# Designing a minibinder against ribosomal large subunit pseudouridine synthase C

The target is ribosomal large subunit pseudouridine synthase C from Enterobacteriaceae.

Target sequence: MCGANPAGYLESPPMKTETPSVKIVAIAADEAGQRIDNFLRTQLKGVPKSMIYRILRKGEVRVNKKRIKPEYKLEAGDEVRIPPVRVAEREEEAVSPHLQKSGGVG

Starting binder: PSKLDLAIIRYYRIFDAVDAKYPNYSINMEWAREFNRRMADWLRDNGLLEEYGMPPMDMIDYVMDEAAERQ

Structure prediction before any mutation:
Amino acid sequence: MCGANPAGYLESPPMKTETPSVKIVAIAADEAGQRIDNFLRTQLKGVPKSMIYRILRKGEVRVNKKRIKPEYKLEAGDEVRIPPVRVAEREEEAVSPHLQKSGGVG
Amino acid sequence: PSKLDLAIIRYYRIFDAVDAKYPNYSINMEWAREFNRRMADWLRDNGLLEEYGMPPMDMIDYVMDEAAERQ
């Protein structure tokens, strides 16, 4: 991505995908019948199953504005709310165990 | 109770403990990293990774699936 920012005014509008936001997905007929936990795994590539179960258990995923269980089977016309994804800061890696535990100089 | 039964109980305990540490409302990968680490450590320390011959992440998924099936 060479200096595209200044000359990249042509692609300049900030991509909305850079800012995490809630997604609402409408379920088509050919998507109906599958479990919501499986559906979420396809929607959230790279997210471990443990996190999928967390957002379901905490009620951060909604179907038609209601929380549901992981085994709920989607129906055509369902509106699935998916919470935004955040990447944690790297601060904890920067203060790694070398500095804290054996940071007594070893 | 079987070792798998104990693993399911431990899963719920670890879930709640890590959830309290990372109370963010969004998908937070630090939660996932900490939860998966604690689960993998417990499963290894209690012989389940060896007994089932599974990589840690697969065994964690297996435990969570079994817990969901029993609800």
């Amino acid at each position: 991505m060479c200096g595209a920012n200044p000359a990249g005014y042509l692609e300049s509008p900030p991509m909305k995908t850079e800012t995490p936001s809630v997604k609402i997905v409408a379920i088509a007929a050919d998507e109906a019948g599958q479990r919501i936990d499986n559906f979420l795994r396809t929607q959230l590539k790279g997210v471990p199953k443990s996190m999928i179960y967390r957002i379901l258990r905490k009620g951060e995923v909604r179907v038609n504005k209601k929380r549901i269980k992981p085994e709920y089977k989607l129906e055509a016309g369902d509106e699935v709310r998916i919470p935004p994804v955040r990447v944690a800061e790297r601060e904890e890696e920067a203060v790694s165990p070398h500095l804290q535990k054996s940071g007594g100089v070893g | 109770p079987s070792k798998l039964d104990l693993a399911i109980i431990r899963y719920y305990r670890i879930f709640d403990a890590v959830d309290a540490k990372y109370p963010n409302y969004s998908i937070n990968m630090e939660w996932a990293r900490e939860f998966n680490r604690r689960m993998a450590d417990w499963l290894r320390d209690n012989g389940l990774l060896e007994e089932y011959g599974m990589p840690p992440m697969d065994m964690i998924d297996y435990v969570m699936d079994e817990a969901a099936e029993r609800q």

Every structure here is computed, and the effect of each edit is inferred from how a model rates the interface rather than from measurement.

## The binder's loop and the helices that follow

The first mutant is I27→V. Binder I27, a loop residue, nestles among target L44, V47, M51, I55 and P83–V85, and its backbone hydrogen-bonds to the backbones of P84 and R86. In silico the mutant is level with the starting design, which remains the running best. Valine only grazes target P84 and R86, and binder S26 loses its contact with R86. The contacts do not explain why so much loss costs so little.

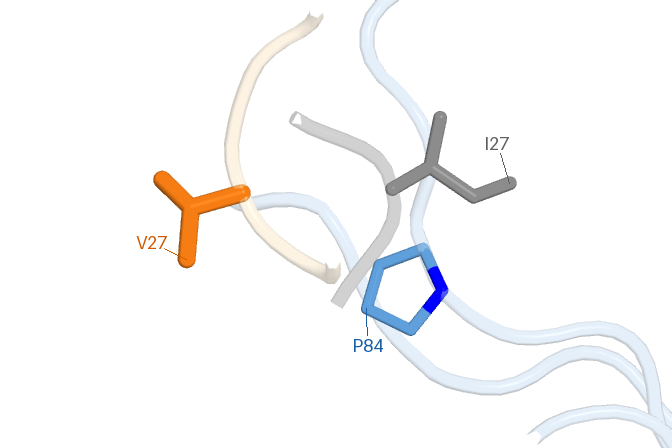
I27→V near target P84, with the old binder laid onto the new pose; in close-ups the old side chain is gray, the new one orange and target residues blue. Throughout, dashed lines are the polar contacts of just the one model drawn; some don't hold up in repeat predictions, and the text doesn't count them.

F35→Y and D61→L come together. F35, in binder helix 2, rests on target S50, and D61, in helix 4, lies against target K49. The pair underperforms in silico, and the model cannot place the binder reliably. The added hydroxyl may be unwelcome, or the lysine may miss its acidic neighbor; the two effects cannot be separated.

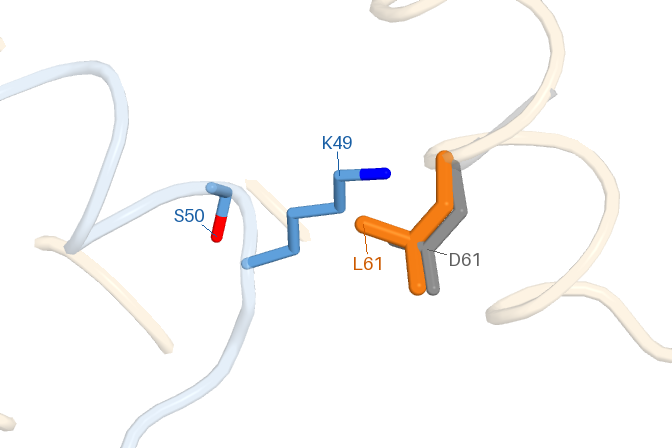
D61→L by target K49 and S50, with the mutant laid onto the earlier design's pose.

F35→Q changes only the ring that covers target S50. It is expected to reduce affinity sharply and yields no dependable pose. Both replacements tried here add polarity, which suggests the site prefers a nonpolar ring, either to cover the target or to support the binder's own fold.

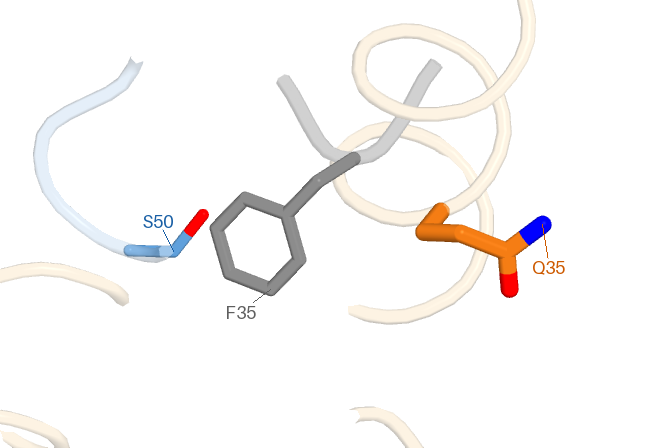
F35→Q beside target S50.

Next are Y25→D in the loop and E30→P in helix 2. Binder Y25 brushes target E60 and P83, while E30 sits near the like charge of target E92. Predicted affinity is essentially unchanged. P30 meets target E89 and binder M29 gains a backbone hydrogen bond to target R86, but D25 lies against the acidic target E60. One repulsion may simply have replaced another.

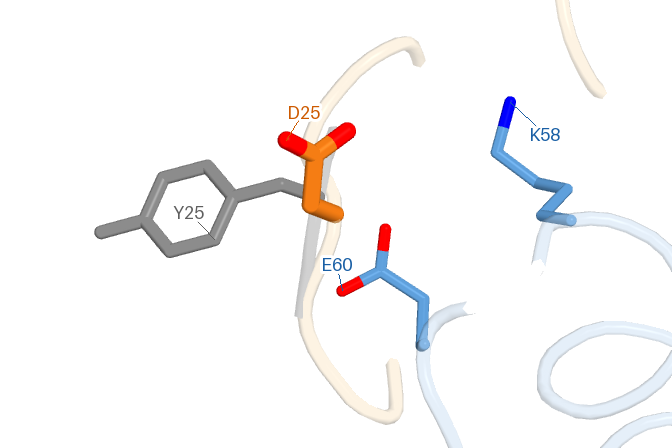
Y25→D with target K58 and E60.

A68→Y enlarges a helix 4 residue that just reaches target Y53. The mutant performs on a par with the running best in silico. The new ring lies against target Y53 and P70, so there seems to be room here but little reward for filling it.

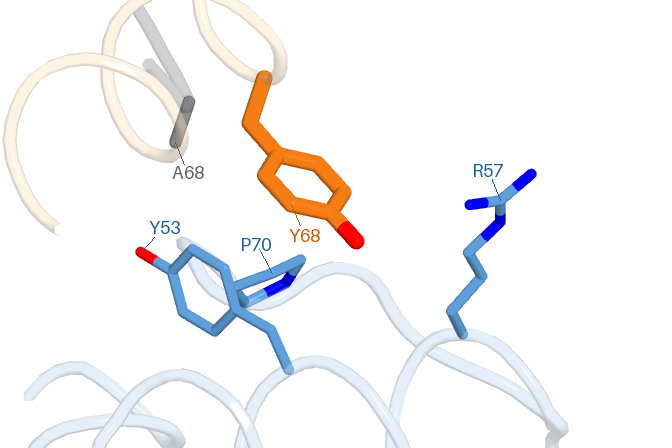
A68→Y with target Y53, R57 and P70.

M64→W replaces a helix 4 methionine that leans on target K49 and S50. It underperforms badly in silico, leaving the binder's position uncertain. Methionine is slim and flexible, and a rigid indole probably cannot fit the same space.

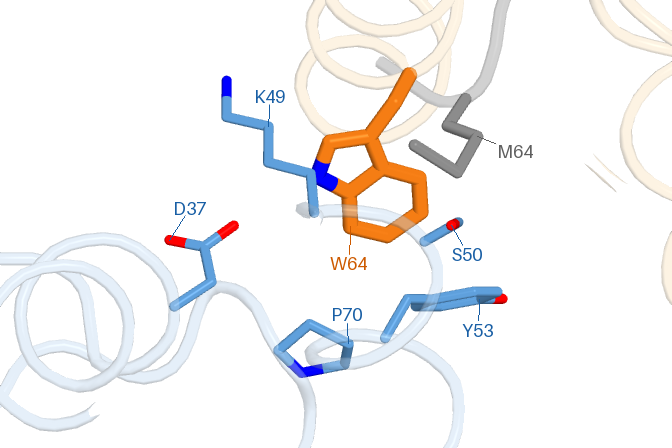
M64→W among target D37, K49, S50, Y53 and P70.

Y25→L with M64→F alters both the light touch on target E60 and P83 and the contact with K49 and S50. The combination is expected to reduce affinity, and no trustworthy pose emerges. The tryptophan result makes the ring at binder position 64 the likelier cause, though the leucine is not tested alone.

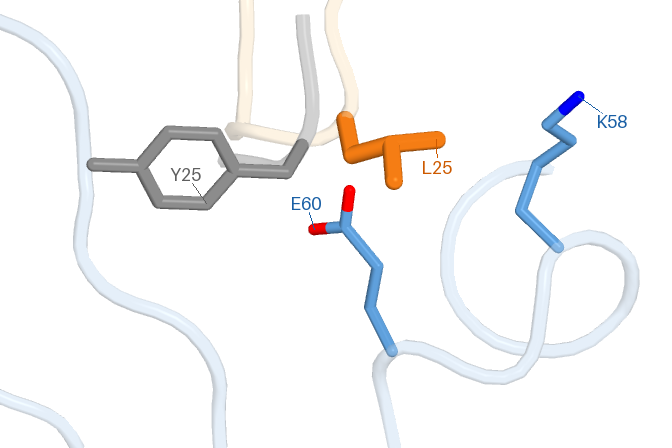
Y25→L near target K58 and E60.

## Helix 1 and target R57

Y12→W enlarges the helix 1 ring that lies against target R57. No real change in affinity is predicted. Tryptophan keeps that contact, while binder S26 slips away from target R86. Either aromatic face can presumably accommodate the arginine.

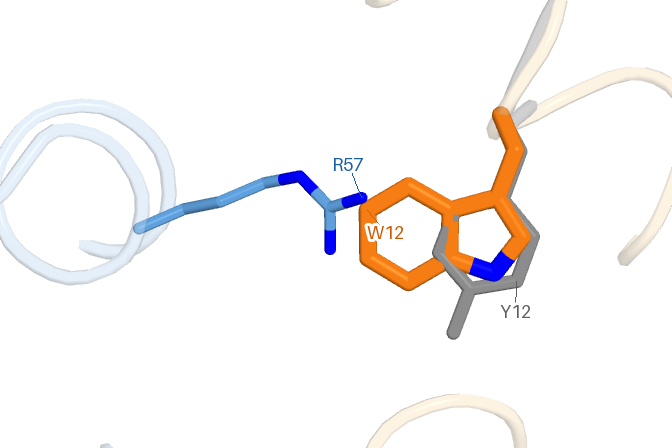
Y12→W against target R57.

In the following mutant, D16→E lengthens the helix 1 acid that forms a salt bridge with target R57, and E69→R reverses a helix 4 charge with no steady target partner. The result is a tie in silico, so the starting design is still the running best. E16 only skims R57, R69 finds no lasting partner, and binder S26 again leaves target R86. That salt bridge appears dispensable, at least in this pairing.

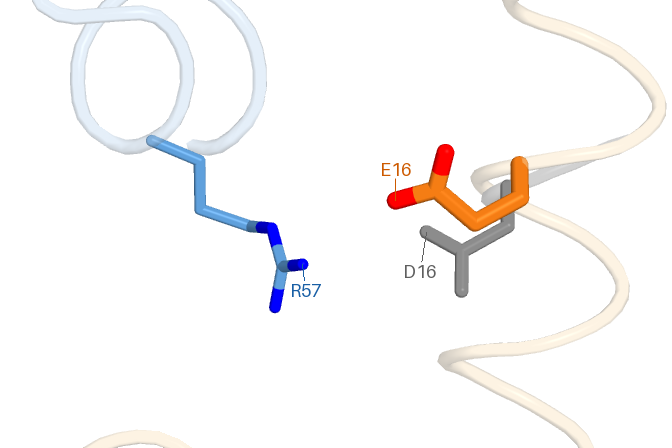
D16→E beside target R57.

## Around target P48 to Y53

D65→E lengthens an acid in helix 4, where the aspartate forms a salt bridge with target K49 and a hydrogen bond to Y53. This mutant outperforms the starting design in silico and becomes the running best. Glutamate keeps the salt bridge but drops the hydrogen bond, and binder S26 loses its hold on target R86. The longer reach may pair more comfortably with the lysine, although the contacts alone do not account for the gain.

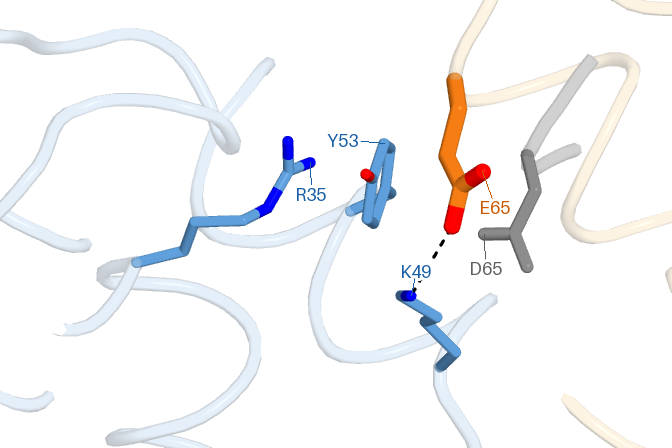
D65→E with target R35, K49 and Y53.

Y12→W returns alongside A32→F. Binder Y12 contacts target R57, and A32, in helix 2, tucks against target P48 and M51. A large loss of affinity is expected, and the model finds no convincing arrangement. Since W12 alone was neutral on the starting design, F32 is the probable cause: a phenyl ring where a methyl group already meets the target could push the surfaces apart.

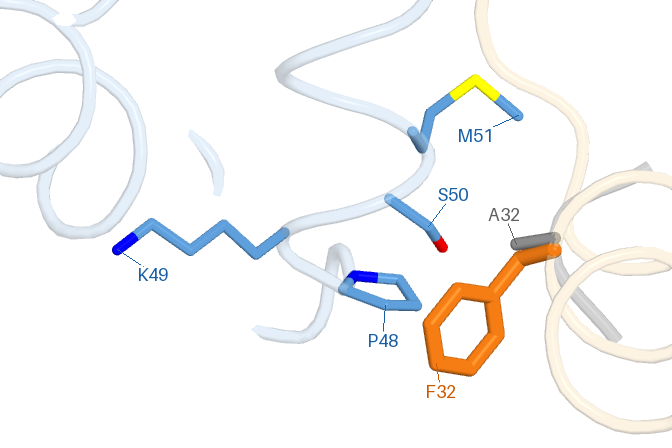
A32→F by target P48, K49, S50 and M51, with the mutant laid onto the earlier design's pose.

## The loop and its flanking helices

F15→Y is paired with S26→W. In the running best, F15 of helix 1 lies across target R54, R57 and K58, while loop residue S26 lightly touches target M51, R54, P84 and R86. The mutant underperforms in silico. Y15 keeps R54 and R57 but loses K58, and W26 settles against P84 and R86. The lost lysine contact or the extra bulk in the loop could each be responsible.

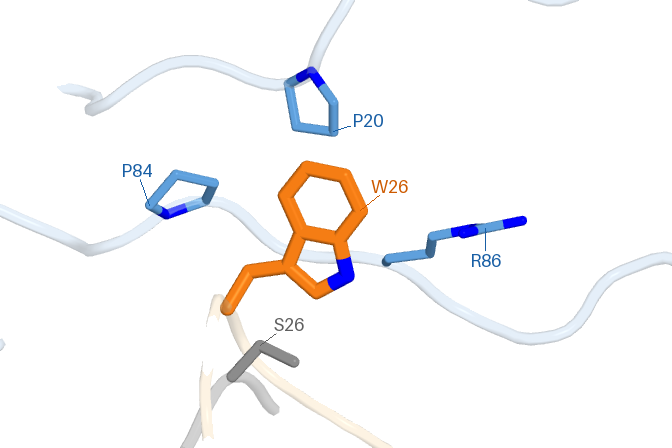
S26→W with target P20, P84 and R86.

Y25→M removes a loop ring that now rests on target E60. Predicted affinity holds steady. Methionine makes only glancing contact with E60, suggesting that the ring contributes little there.

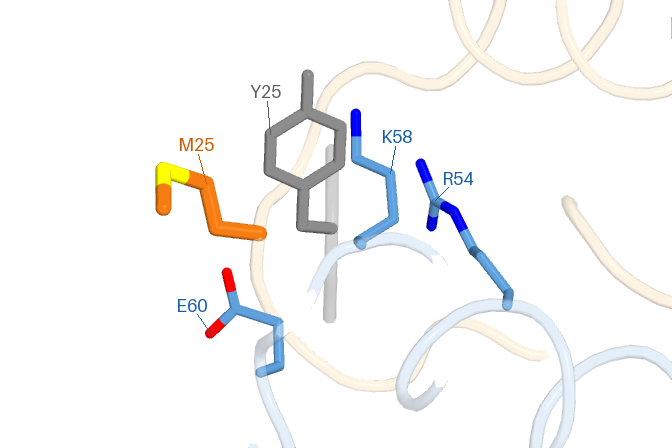
Y25→M near target R54, K58 and E60.

M29→I puts a branched side chain in helix 2, where methionine contacts target P48. It neither outperforms nor underperforms the running best in silico. Isoleucine meets the same proline, so either nonpolar shape seems adequate.

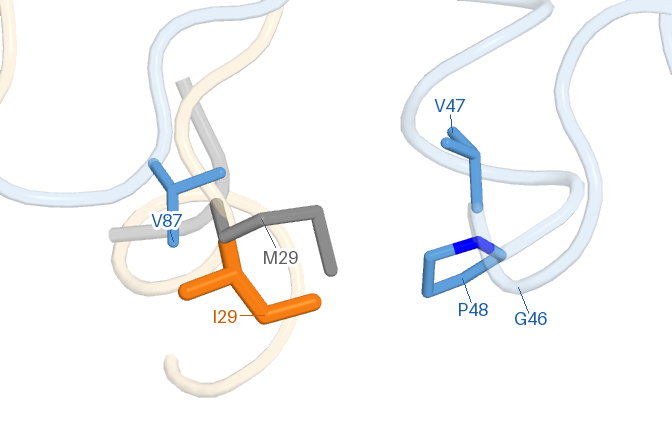
M29→I with target G46, V47, P48 and V87.

N24→D and N36→D turn two amides into acids. Binder N24, in the loop, hydrogen-bonds through its backbone to target R54, and N36, in helix 2, hydrogen-bonds to target S50. Together they are expected to enhance affinity, and both join E65 in the running best. Both hydrogen bonds survive, and D24 adds a salt bridge with target R86. That bridge is a plausible reason, as is extra negative charge facing a basic surface, but neither edit is isolated.

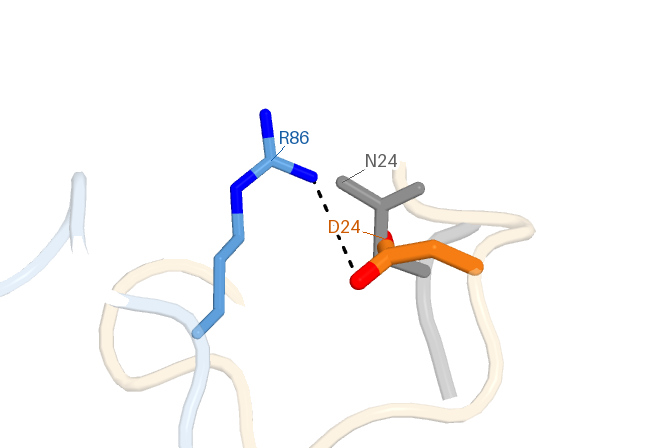
N24→D beside target R86.

Y25→M is tried again, now with M39→F. In this background binder Y25 lies against target K58 and E60, and M39, in helix 2, has no steady target contact. The mutant outperforms the running best in silico, and both edits are kept. M25 retains both neighbors and F39 makes no lasting contact with the target, so the contacts offer no explanation. F39 might firm up the binder's fold, but M25, neutral earlier, could behave differently next to D24.

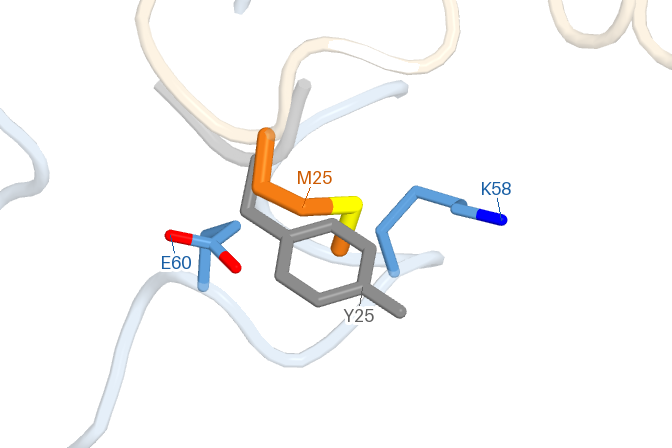
Y25→M with target K58 and E60.

## The whole interface

The best design overall carries N24→D, Y25→M, N36→D, M39→F and D65→E. It far outperforms the starting design in silico, and its interface is predicted with confidence.

Final binder: PSKLDLAIIRYYRIFDAVDAKYPDMSINMEWAREFDRRFADWLRDNGLLEEYGMPPMDMIDYVMEEAAERQ

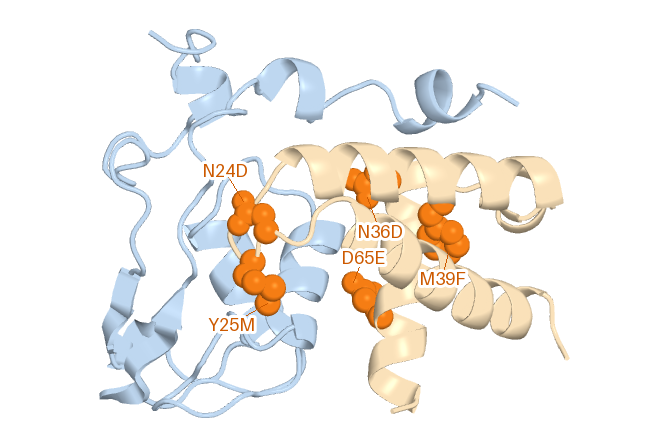
The final complex, with the target pale blue, the binder pale orange and side chains that differ from the start as orange spheres.

The predictions favor a binder that surrounds the target's basic residues with acids. Binder D16 pairs with target R57, D19 with R54 and K58, D24 with R86, and E65 with K49, which binder D61 also contacts. Glutamate is preferred to aspartate at binder position 65, whereas the bridge from position 16 looks less critical.

Within that charged rim, they favor close-fitting, largely nonpolar contacts. Binder F15 spans target R54, R57 and K58, and either tyrosine or tryptophan at binder position 12 covers R57. Binder W31, A32, F35 and M64 enclose target P48–M51, with D36 hydrogen-bonding to S50. Binder I27 fills the hydrophobic patch beside target P83–V85, although valine is tolerated, and binder positions 25, 29 and 68 also allow some variety.

The changes to avoid are a more polar side chain at binder position 35 and a large ring at 64 or, probably, 32. Around target S50, the predictions favor keeping the phenylalanine, the flexible methionine and the small alanine.